How does a small protein grip a surface crowded with negative charge? The target, Group-specific protein, presents aspartates and glutamates among nonpolar patches and stretches of strand, and a binder must repay the cost of stripping water from any polar group it covers. The binder here is a 93-residue minibinder. All structures and binding outcomes below are computed predictions, and none comes from an experiment.

Target sequence: MDMKVFKMNDIDWVCAETEEQAKEYYKEECGIDDEDLNEYFEGEVSLQETMHINVDDLPYEEQQQCQTMMHRGGELVVLRSFEWAIKQNNITKPCVIASTEY

Starting binder, the first baseline: MTKKEYKKLLAKFYFLGMERLMLRMQGDFKNANKVRAEKEAIKEQLRPYRLANRKEFIKRKRKNRGPPKNEEDLLDFLDDDYEMTYYVFKFKQ

Folding the sequences together gives this model.
Amino acid sequence: MDMKVFKMNDIDWVCAETEEQAKEYYKEECGIDDEDLNEYFEGEVSLQETMHINVDDLPYEEQQQCQTMMHRGGELVVLRSFEWAIKQNNITKPCVIASTEY
Amino acid sequence: MTKKEYKKLLAKFYFLGMERLMLRMQGDFKNANKVRAEKEAIKEQLRPYRLANRKEFIKRKRKNRGPPKNEEDLLDFLDDDYEMTYYVFKFKQ
């Protein structure tokens, strides 16, 4: 399954097979209407782009080899690509894969 | 939940983050894990507000893209910085 990542706006990124699937999922799950979705939608992004992963959520072997960063909220994080996350978690269904909000 | 209540709860979330870090640095992992559990519970209380107000967060974040250009943008920028967090995908070990 060829999962892709779409930047829905400056807050959320959705993993899905197609742009239409991502938009349909995001409208249903986050209550965003078509007008606002289309206004802020930025499209597909590279799977090589990275996101912050909480070190506590990594496989335990990887936790000892990480360069960590302090980020807001006192959490220790590392950078991992969208491709890494999709494979690591066997993501095959639409989801919000990253967000600037928790 | 009101905006004031949301911001108060969010501030507590960040305060607990600082407390967790201090406990980890002291080697007190048992209490650090208790604080992490409390932070996760707060996160779940914040989620409905974030979802209900998602449109306003999206608008404000786009407006504050880049350096502030006037006093109104500066106030929104400071408020967004207070509320901003990285959303990380959790992985089961």

Will the target be bound less tightly after the binder swaps Arg20Asn, Arg36Glu and Arg65Tyr? Yes, less tightly, the prediction says. Arg20 in helix 1 and Arg36 in helix 2 form salt bridges with target Asp56, and Arg65 pairs with target Glu42. Removing three positive charges plausibly hurts, but the mutant cannot be placed reliably and no single swap can be blamed.

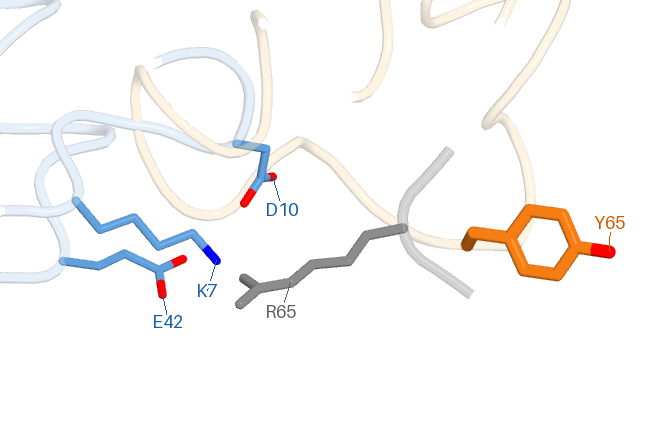
Arg65Tyr, overlaid on the baseline pose near target Lys7, Asp10 and Glu42, with the old side chain gray, the new one orange and target residues blue. The close-ups each come from a single predicted structure, whose polar contacts are dashed; the discussion ignores those that don't recur across predictions.

Is Tyr82Glu a good or bad idea for binding? Neither, really: predicted binding holds steady. This loop position loses its backbone hydrogen bond to target Arg72 and the binder shifts, suggesting that the bond is dispensable. The baseline stays.

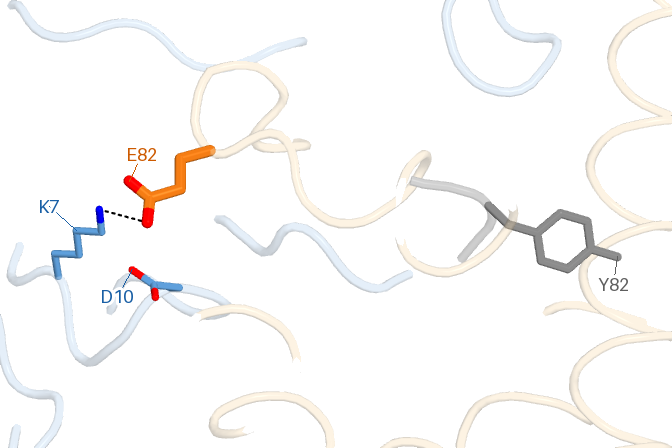
Tyr82Glu near target Lys7 and Asp10, with the old binder overlaid on the new pose.

Does Arg50Ser strengthen or weaken the complex? It greatly strengthens the modelled complex, and this mutant becomes the baseline. In helix 2, the arginine lies against target Glu101 and Tyr102 and bonds to their backbone, whereas serine only grazes them. Binder Phe13, Arg20 and Phe91 gain contacts, so a smaller residue may let the partners settle together better.

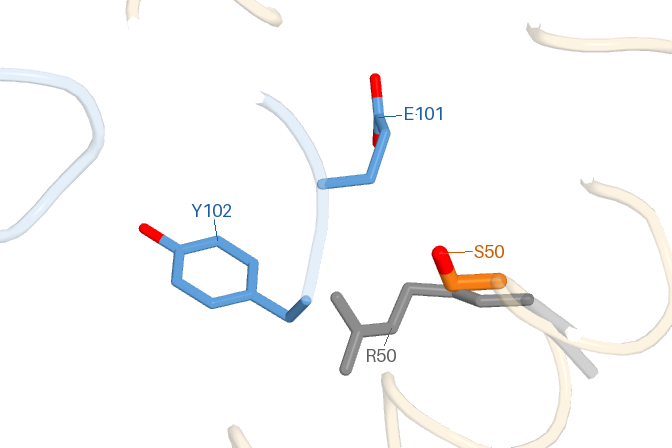
Arg50Ser beside target Glu101 and Tyr102.

Does binding rise after Phe91His? No, it is predicted to stay flat, and the swap is set aside. The loop phenylalanine rests against target Asn89, Ile91 and Cys95, while the more polar histidine just brushes Asn89. That packing seems to contribute little.

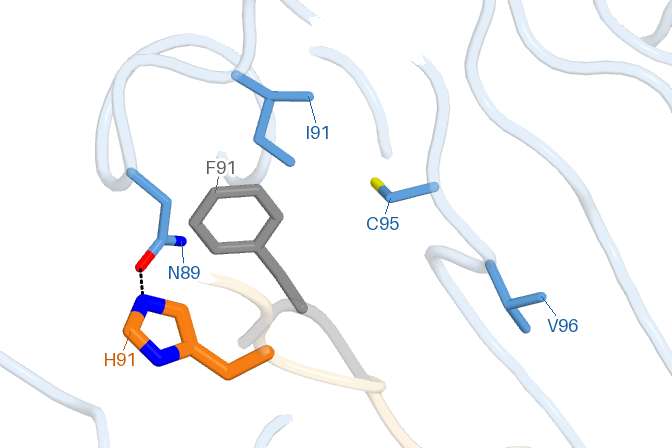
Phe91His with target Asn89, Ile91 and Cys95.

Are Phe13Ile, Arg54Pro and Lys55Leu likely to strengthen binding? No, they are expected to weaken it severely, and no reliable pose emerges. Phe13 normally meets the target's Gly73 to Glu75 loop and Tyr102. Arg54 pairs with target Asp12, and Lys55 with target Asp33 and Asp36. Uncharged replacements cannot make those bridges, and proline may also distort helix 2.

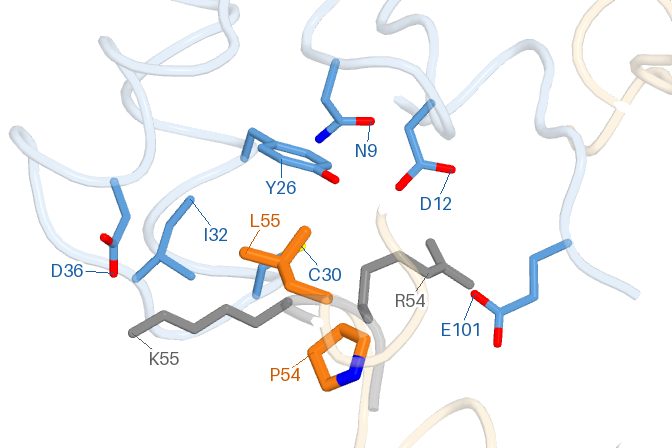
Arg54Pro and Lys55Leu near target Asp12, Ile32 and Asp36.

Will the target be held less tightly after Leu10Lys, Glu83Asp and Phe91His? No, more tightly, as modelled, and all three join the baseline. Position 10 still touches target Tyr102, position 83 still lacks a steady partner, and His91 loses packing. Elsewhere, binder Tyr6 and Ser50 gain hydrogen bonds to target Glu101. The benefit may be indirect and cannot be assigned to one swap.

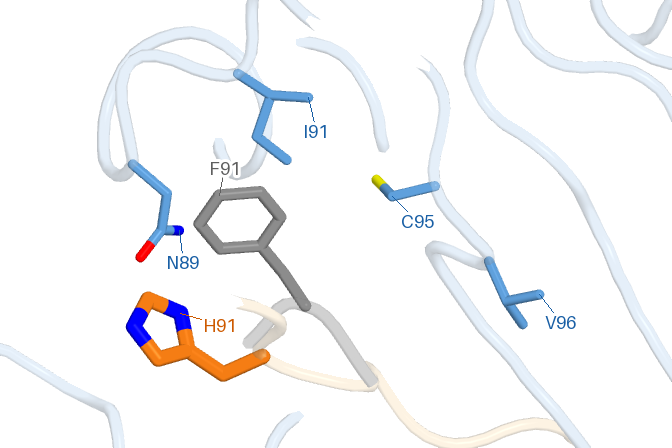
Phe91His near target Asn89, Ile91 and Cys95.

What about Lys61Arg, good idea or bad? Good idea: predicted affinity rises, and the swap is carried forward. The helix 2 lysine lies against target Asp10 and Ile11. Arginine keeps the Ile11 contact, adding a hydrogen bond to target Thr100 and a salt bridge to Glu101. Its broad guanidinium group probably reaches partners that lysine's single amine misses.

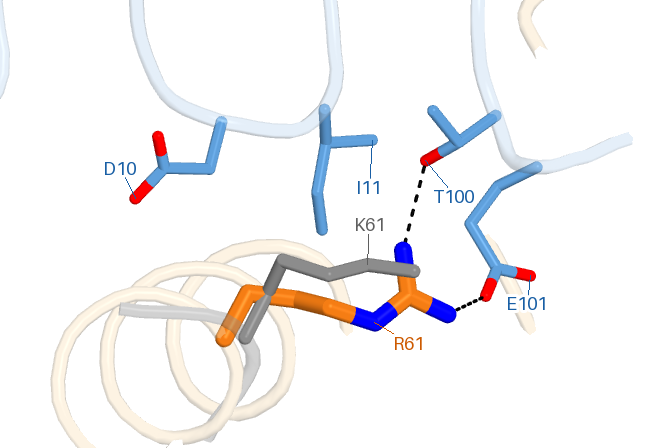
Lys61Arg among target Asp10, Ile11, Thr100 and Glu101.

Do Lys39Ile, Ile58Leu and Tyr87Phe strengthen or weaken the complex? They weaken it sharply in the prediction. Ile39 forfeits a salt bridge to target Glu75 and a hydrogen bond to Gly74, while Leu58 keeps the same neighbours. Phe87, lacking a hydroxyl, loses hydrogen bonds to target Glu49 and Thr50. The lost charge is a plausible cause, though it is not tested alone.

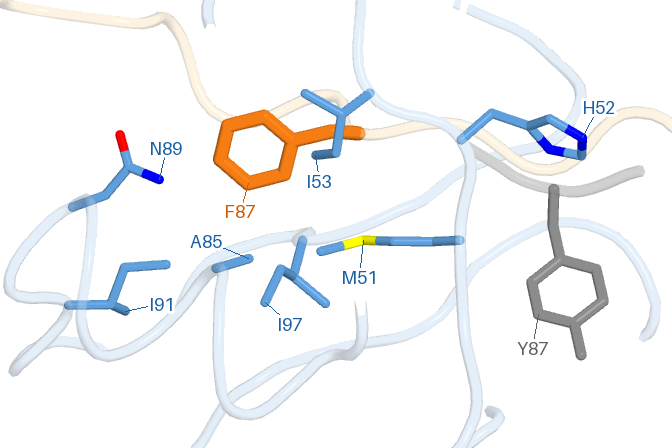
Tyr87Phe near target Met51, His52 and Ile53, with the old binder overlaid on the new pose.

Does binding go up with Tyr6Thr? No, computed binding is level, and the baseline stands. The helix 1 tyrosine bonds to target Glu101 and leans on Tyr102. The shorter threonine makes no lasting contact, so those interactions appear optional.

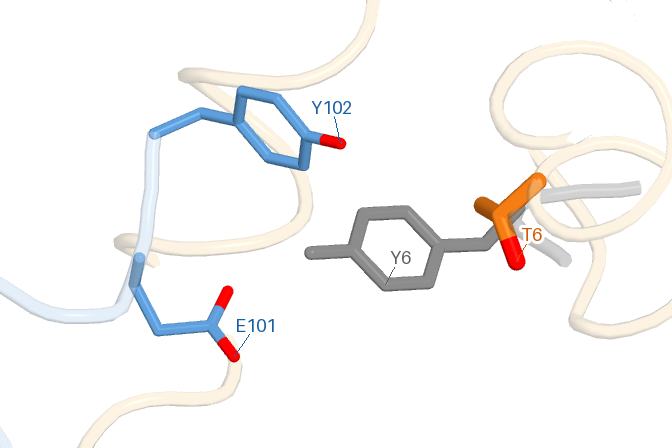
Tyr6Thr with target Glu101 and Tyr102.

Is Val88Asp likely to strengthen binding? No, weaker binding is predicted. The loop valine sits against target His52 and shares a backbone hydrogen bond with target Ser99. Aspartate only skims the target's Val96 to Ser99 strand. A carboxylate probably suits this spot less than a nonpolar residue that favors an extended backbone.

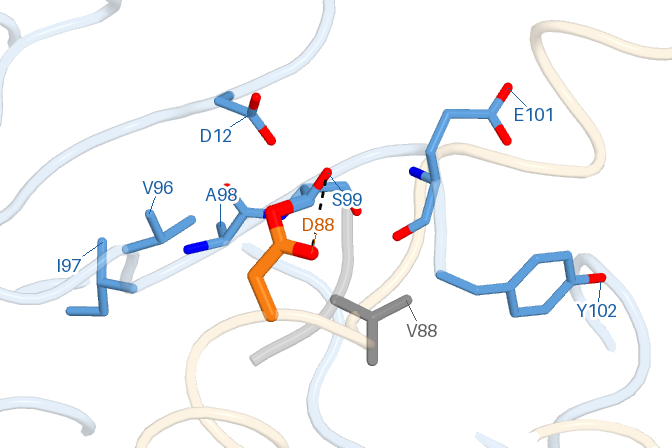
Val88Asp along target Val96 to Ser99, with the old binder overlaid on the new pose.

Will Val88Tyr loosen the hold on the target? Yes, the modelled hold is looser. Tyrosine lies against target Ser99 and Tyr102 but gives up valine's contact with target His52 and its backbone bond. Added bulk apparently cannot replace that fit, and valine stays.

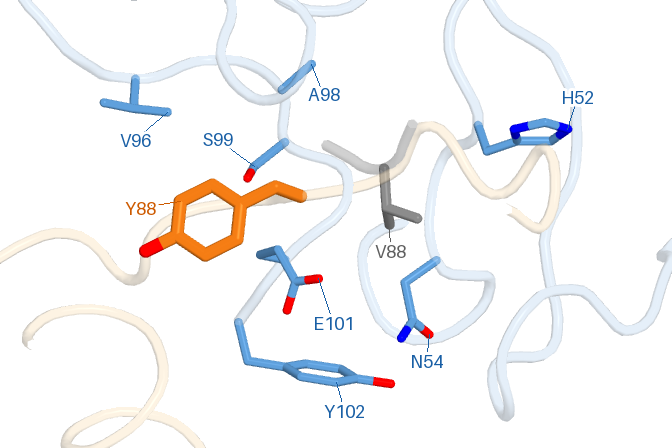
Val88Tyr with target His52, Ser99 and Tyr102.

And Arg61Asn, good idea or bad? Bad idea; predicted binding drops. Short, neutral asparagine hardly reaches target Asp10 and loses arginine's links to target Ile11, Thr100 and Glu101. Binder Arg65 also loses its salt bridges. Since arginine outranks lysine too, reach and hydrogen bonding seem to matter beyond charge alone.

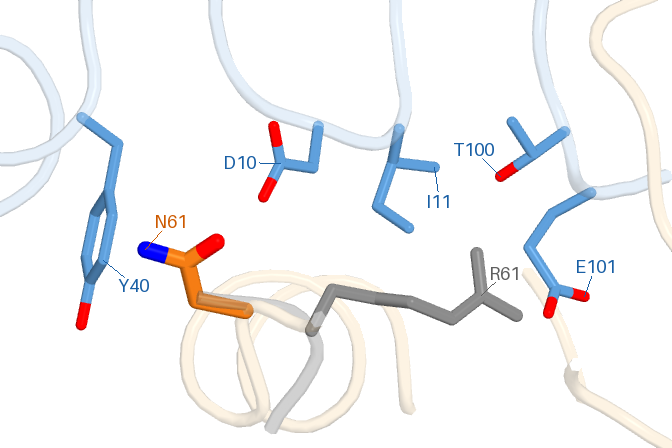
Arg61Asn with target Asp10, Ile11, Thr100 and Glu101.

Is the complex stronger or weaker with Arg47Asp, Arg62Lys and Lys92Asn? Much weaker, as computed. Asp47 still touches target Tyr102 but no longer bonds to its backbone. Lys62, though positive, loses arginine's hold on target Asp10, Tyr40 and Glu42, and Asn92 drops a salt bridge to target Asp57. Any of these losses could contribute.

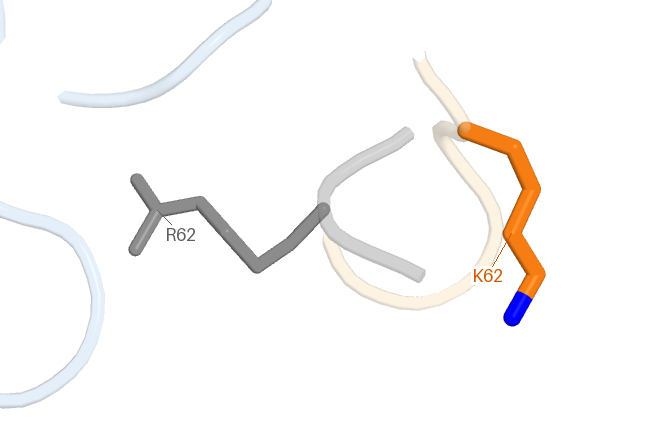
Arg62Lys, with the old binder overlaid on the new pose and no target residue drawn.

Does Tyr87Glu raise binding? No, the prediction is about the same, so tyrosine stays. Glutamate loses the hydrogen bonds to target Glu49 and Thr50 but still meets target Trp13 and Met51 and pairs backbones with His52. The main chain may matter more here than the ring.

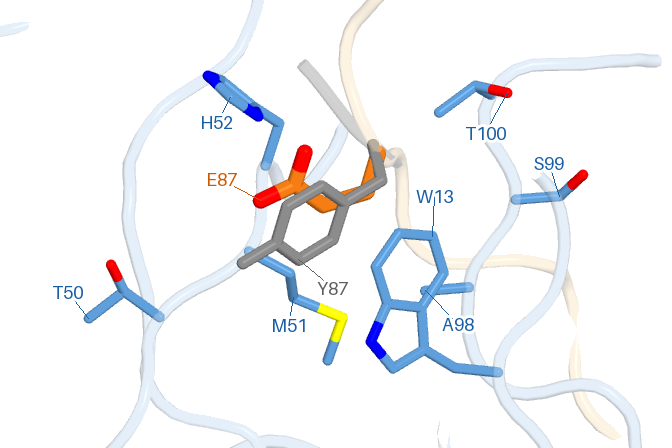
Tyr87Glu with target Trp13, Met51 and His52.

Is Lys43Asp likely to improve binding? No, it is predicted to be neutral and is not kept. In helix 2, a salt bridge to target Glu75 gives way to two neighbouring negative charges. The contacts do not explain why this is tolerated.

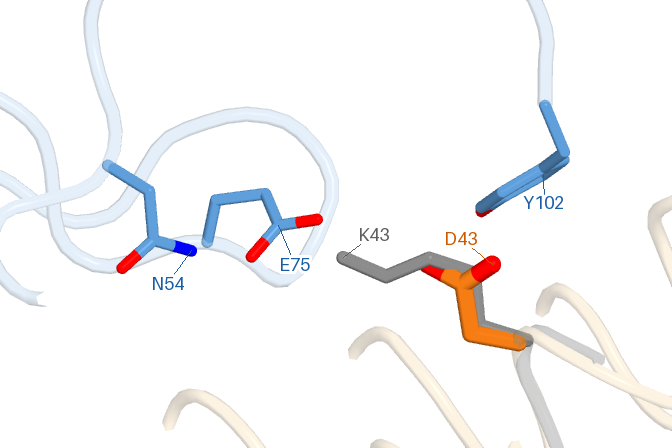
Lys43Asp with target Asn54, Glu75 and Tyr102.

Will the target be bound less tightly after Tyr87Leu? No, about equally tightly in the model, leaving the baseline unchanged. Leucine keeps tyrosine's contacts with target Trp13, Met51 and Ser99 and the backbone pairing with His52. Again, neither ring nor hydroxyl seems essential.

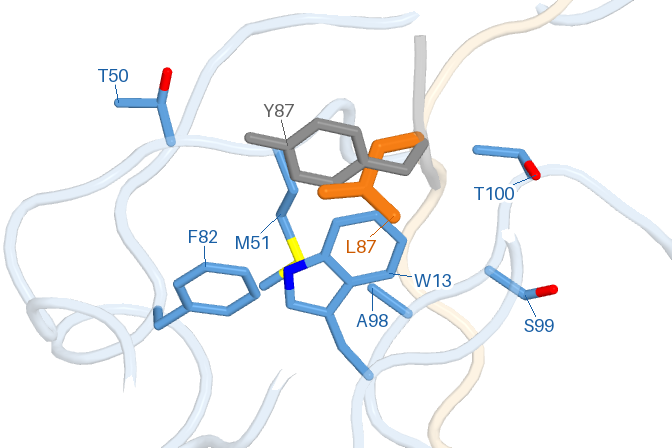
Tyr87Leu with target Trp13, Met51 and Ser99.

Is Lys10Glu a good move or a bad one? Neither; expected binding holds steady, and lysine stays. Both side chains rest on target Tyr102, although glutamate brings a like charge near target Glu101. Charge at this helix 1 position seems to count for little.

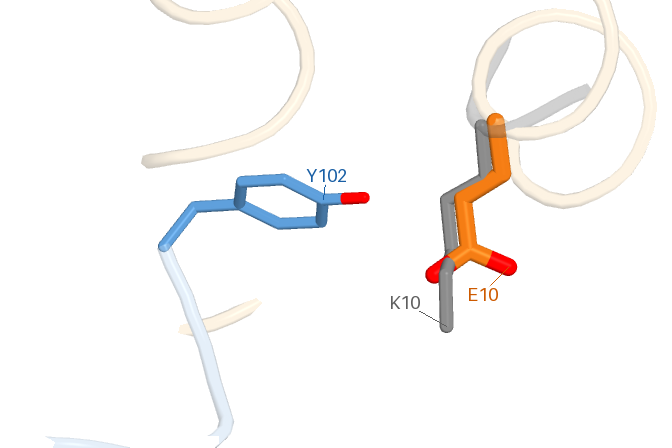
Lys10Glu beside target Tyr102.

Do Leu46Val, Arg47Trp and Val88Tyr strengthen or weaken the complex? They weaken the predicted complex greatly. Positions 46 and 47 still touch target Tyr102, but Trp47 loses the bond to its backbone, Tyr88 loses the pairing with target Ser99, and the binder shifts. Val88Tyr is unfavorable alone, and the helix swaps may add to the cost.

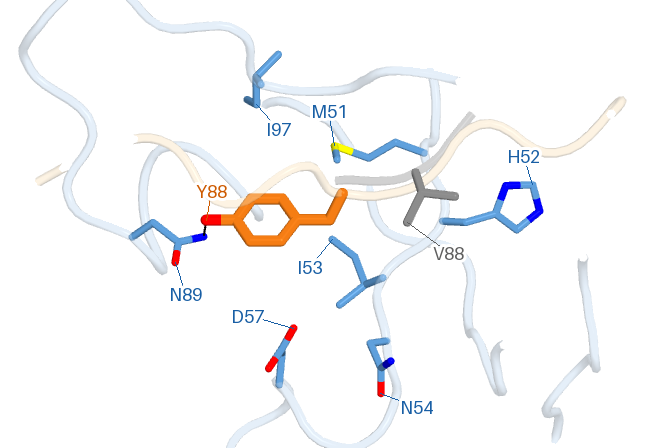
Val88Tyr near target Met51, His52, Asp57 and Ile97.

Which design comes out best? The one carrying Leu10Lys, Arg50Ser, Lys61Arg, Glu83Asp and Phe91His, which is predicted to bind far better than the start.

Its sequence: MTKKEYKKLKAKFYFLGMERLMLRMQGDFKNANKVRAEKEAIKEQLRPYSLANRKEFIKRRRKNRGPPKNEEDLLDFLDDDYDMTYYVFKHKQ

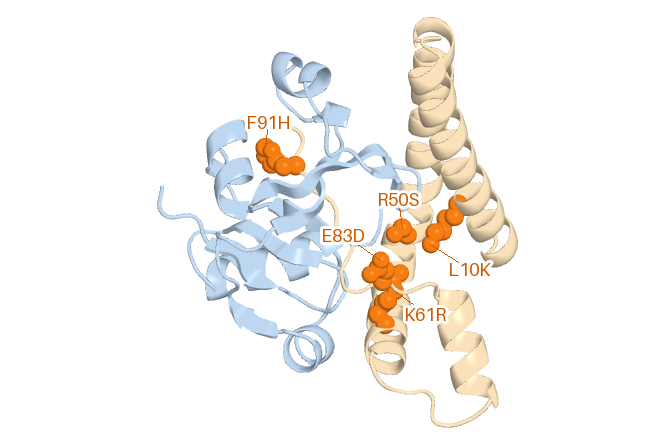
The final complex, with the target pale blue, the binder pale orange and side chains that differ from the start as orange spheres.

What does this target want from a binder? The predictions favor positive side chains along helix 2, facing the target's acids: binder Lys39 at Glu75, Arg54 at Asp12, Lys55 at Asp33 and Asp36, and Arg62 and Arg65 at Asp10 and Glu42, with helix 1's Arg20 at Asp56. Support for these comes from combined swaps. Single swaps give firmer support for arginine at binder position 61, small serine over arginine at 50, and compact valine at 88, where the loop pairs with a target strand.

Binder positions 6, 10, 43, 82, 87 and 91 tolerate the single swaps tried. The predictions argue against aspartate or tyrosine at 88, a short neutral residue at 61, and removing several salt bridges at once.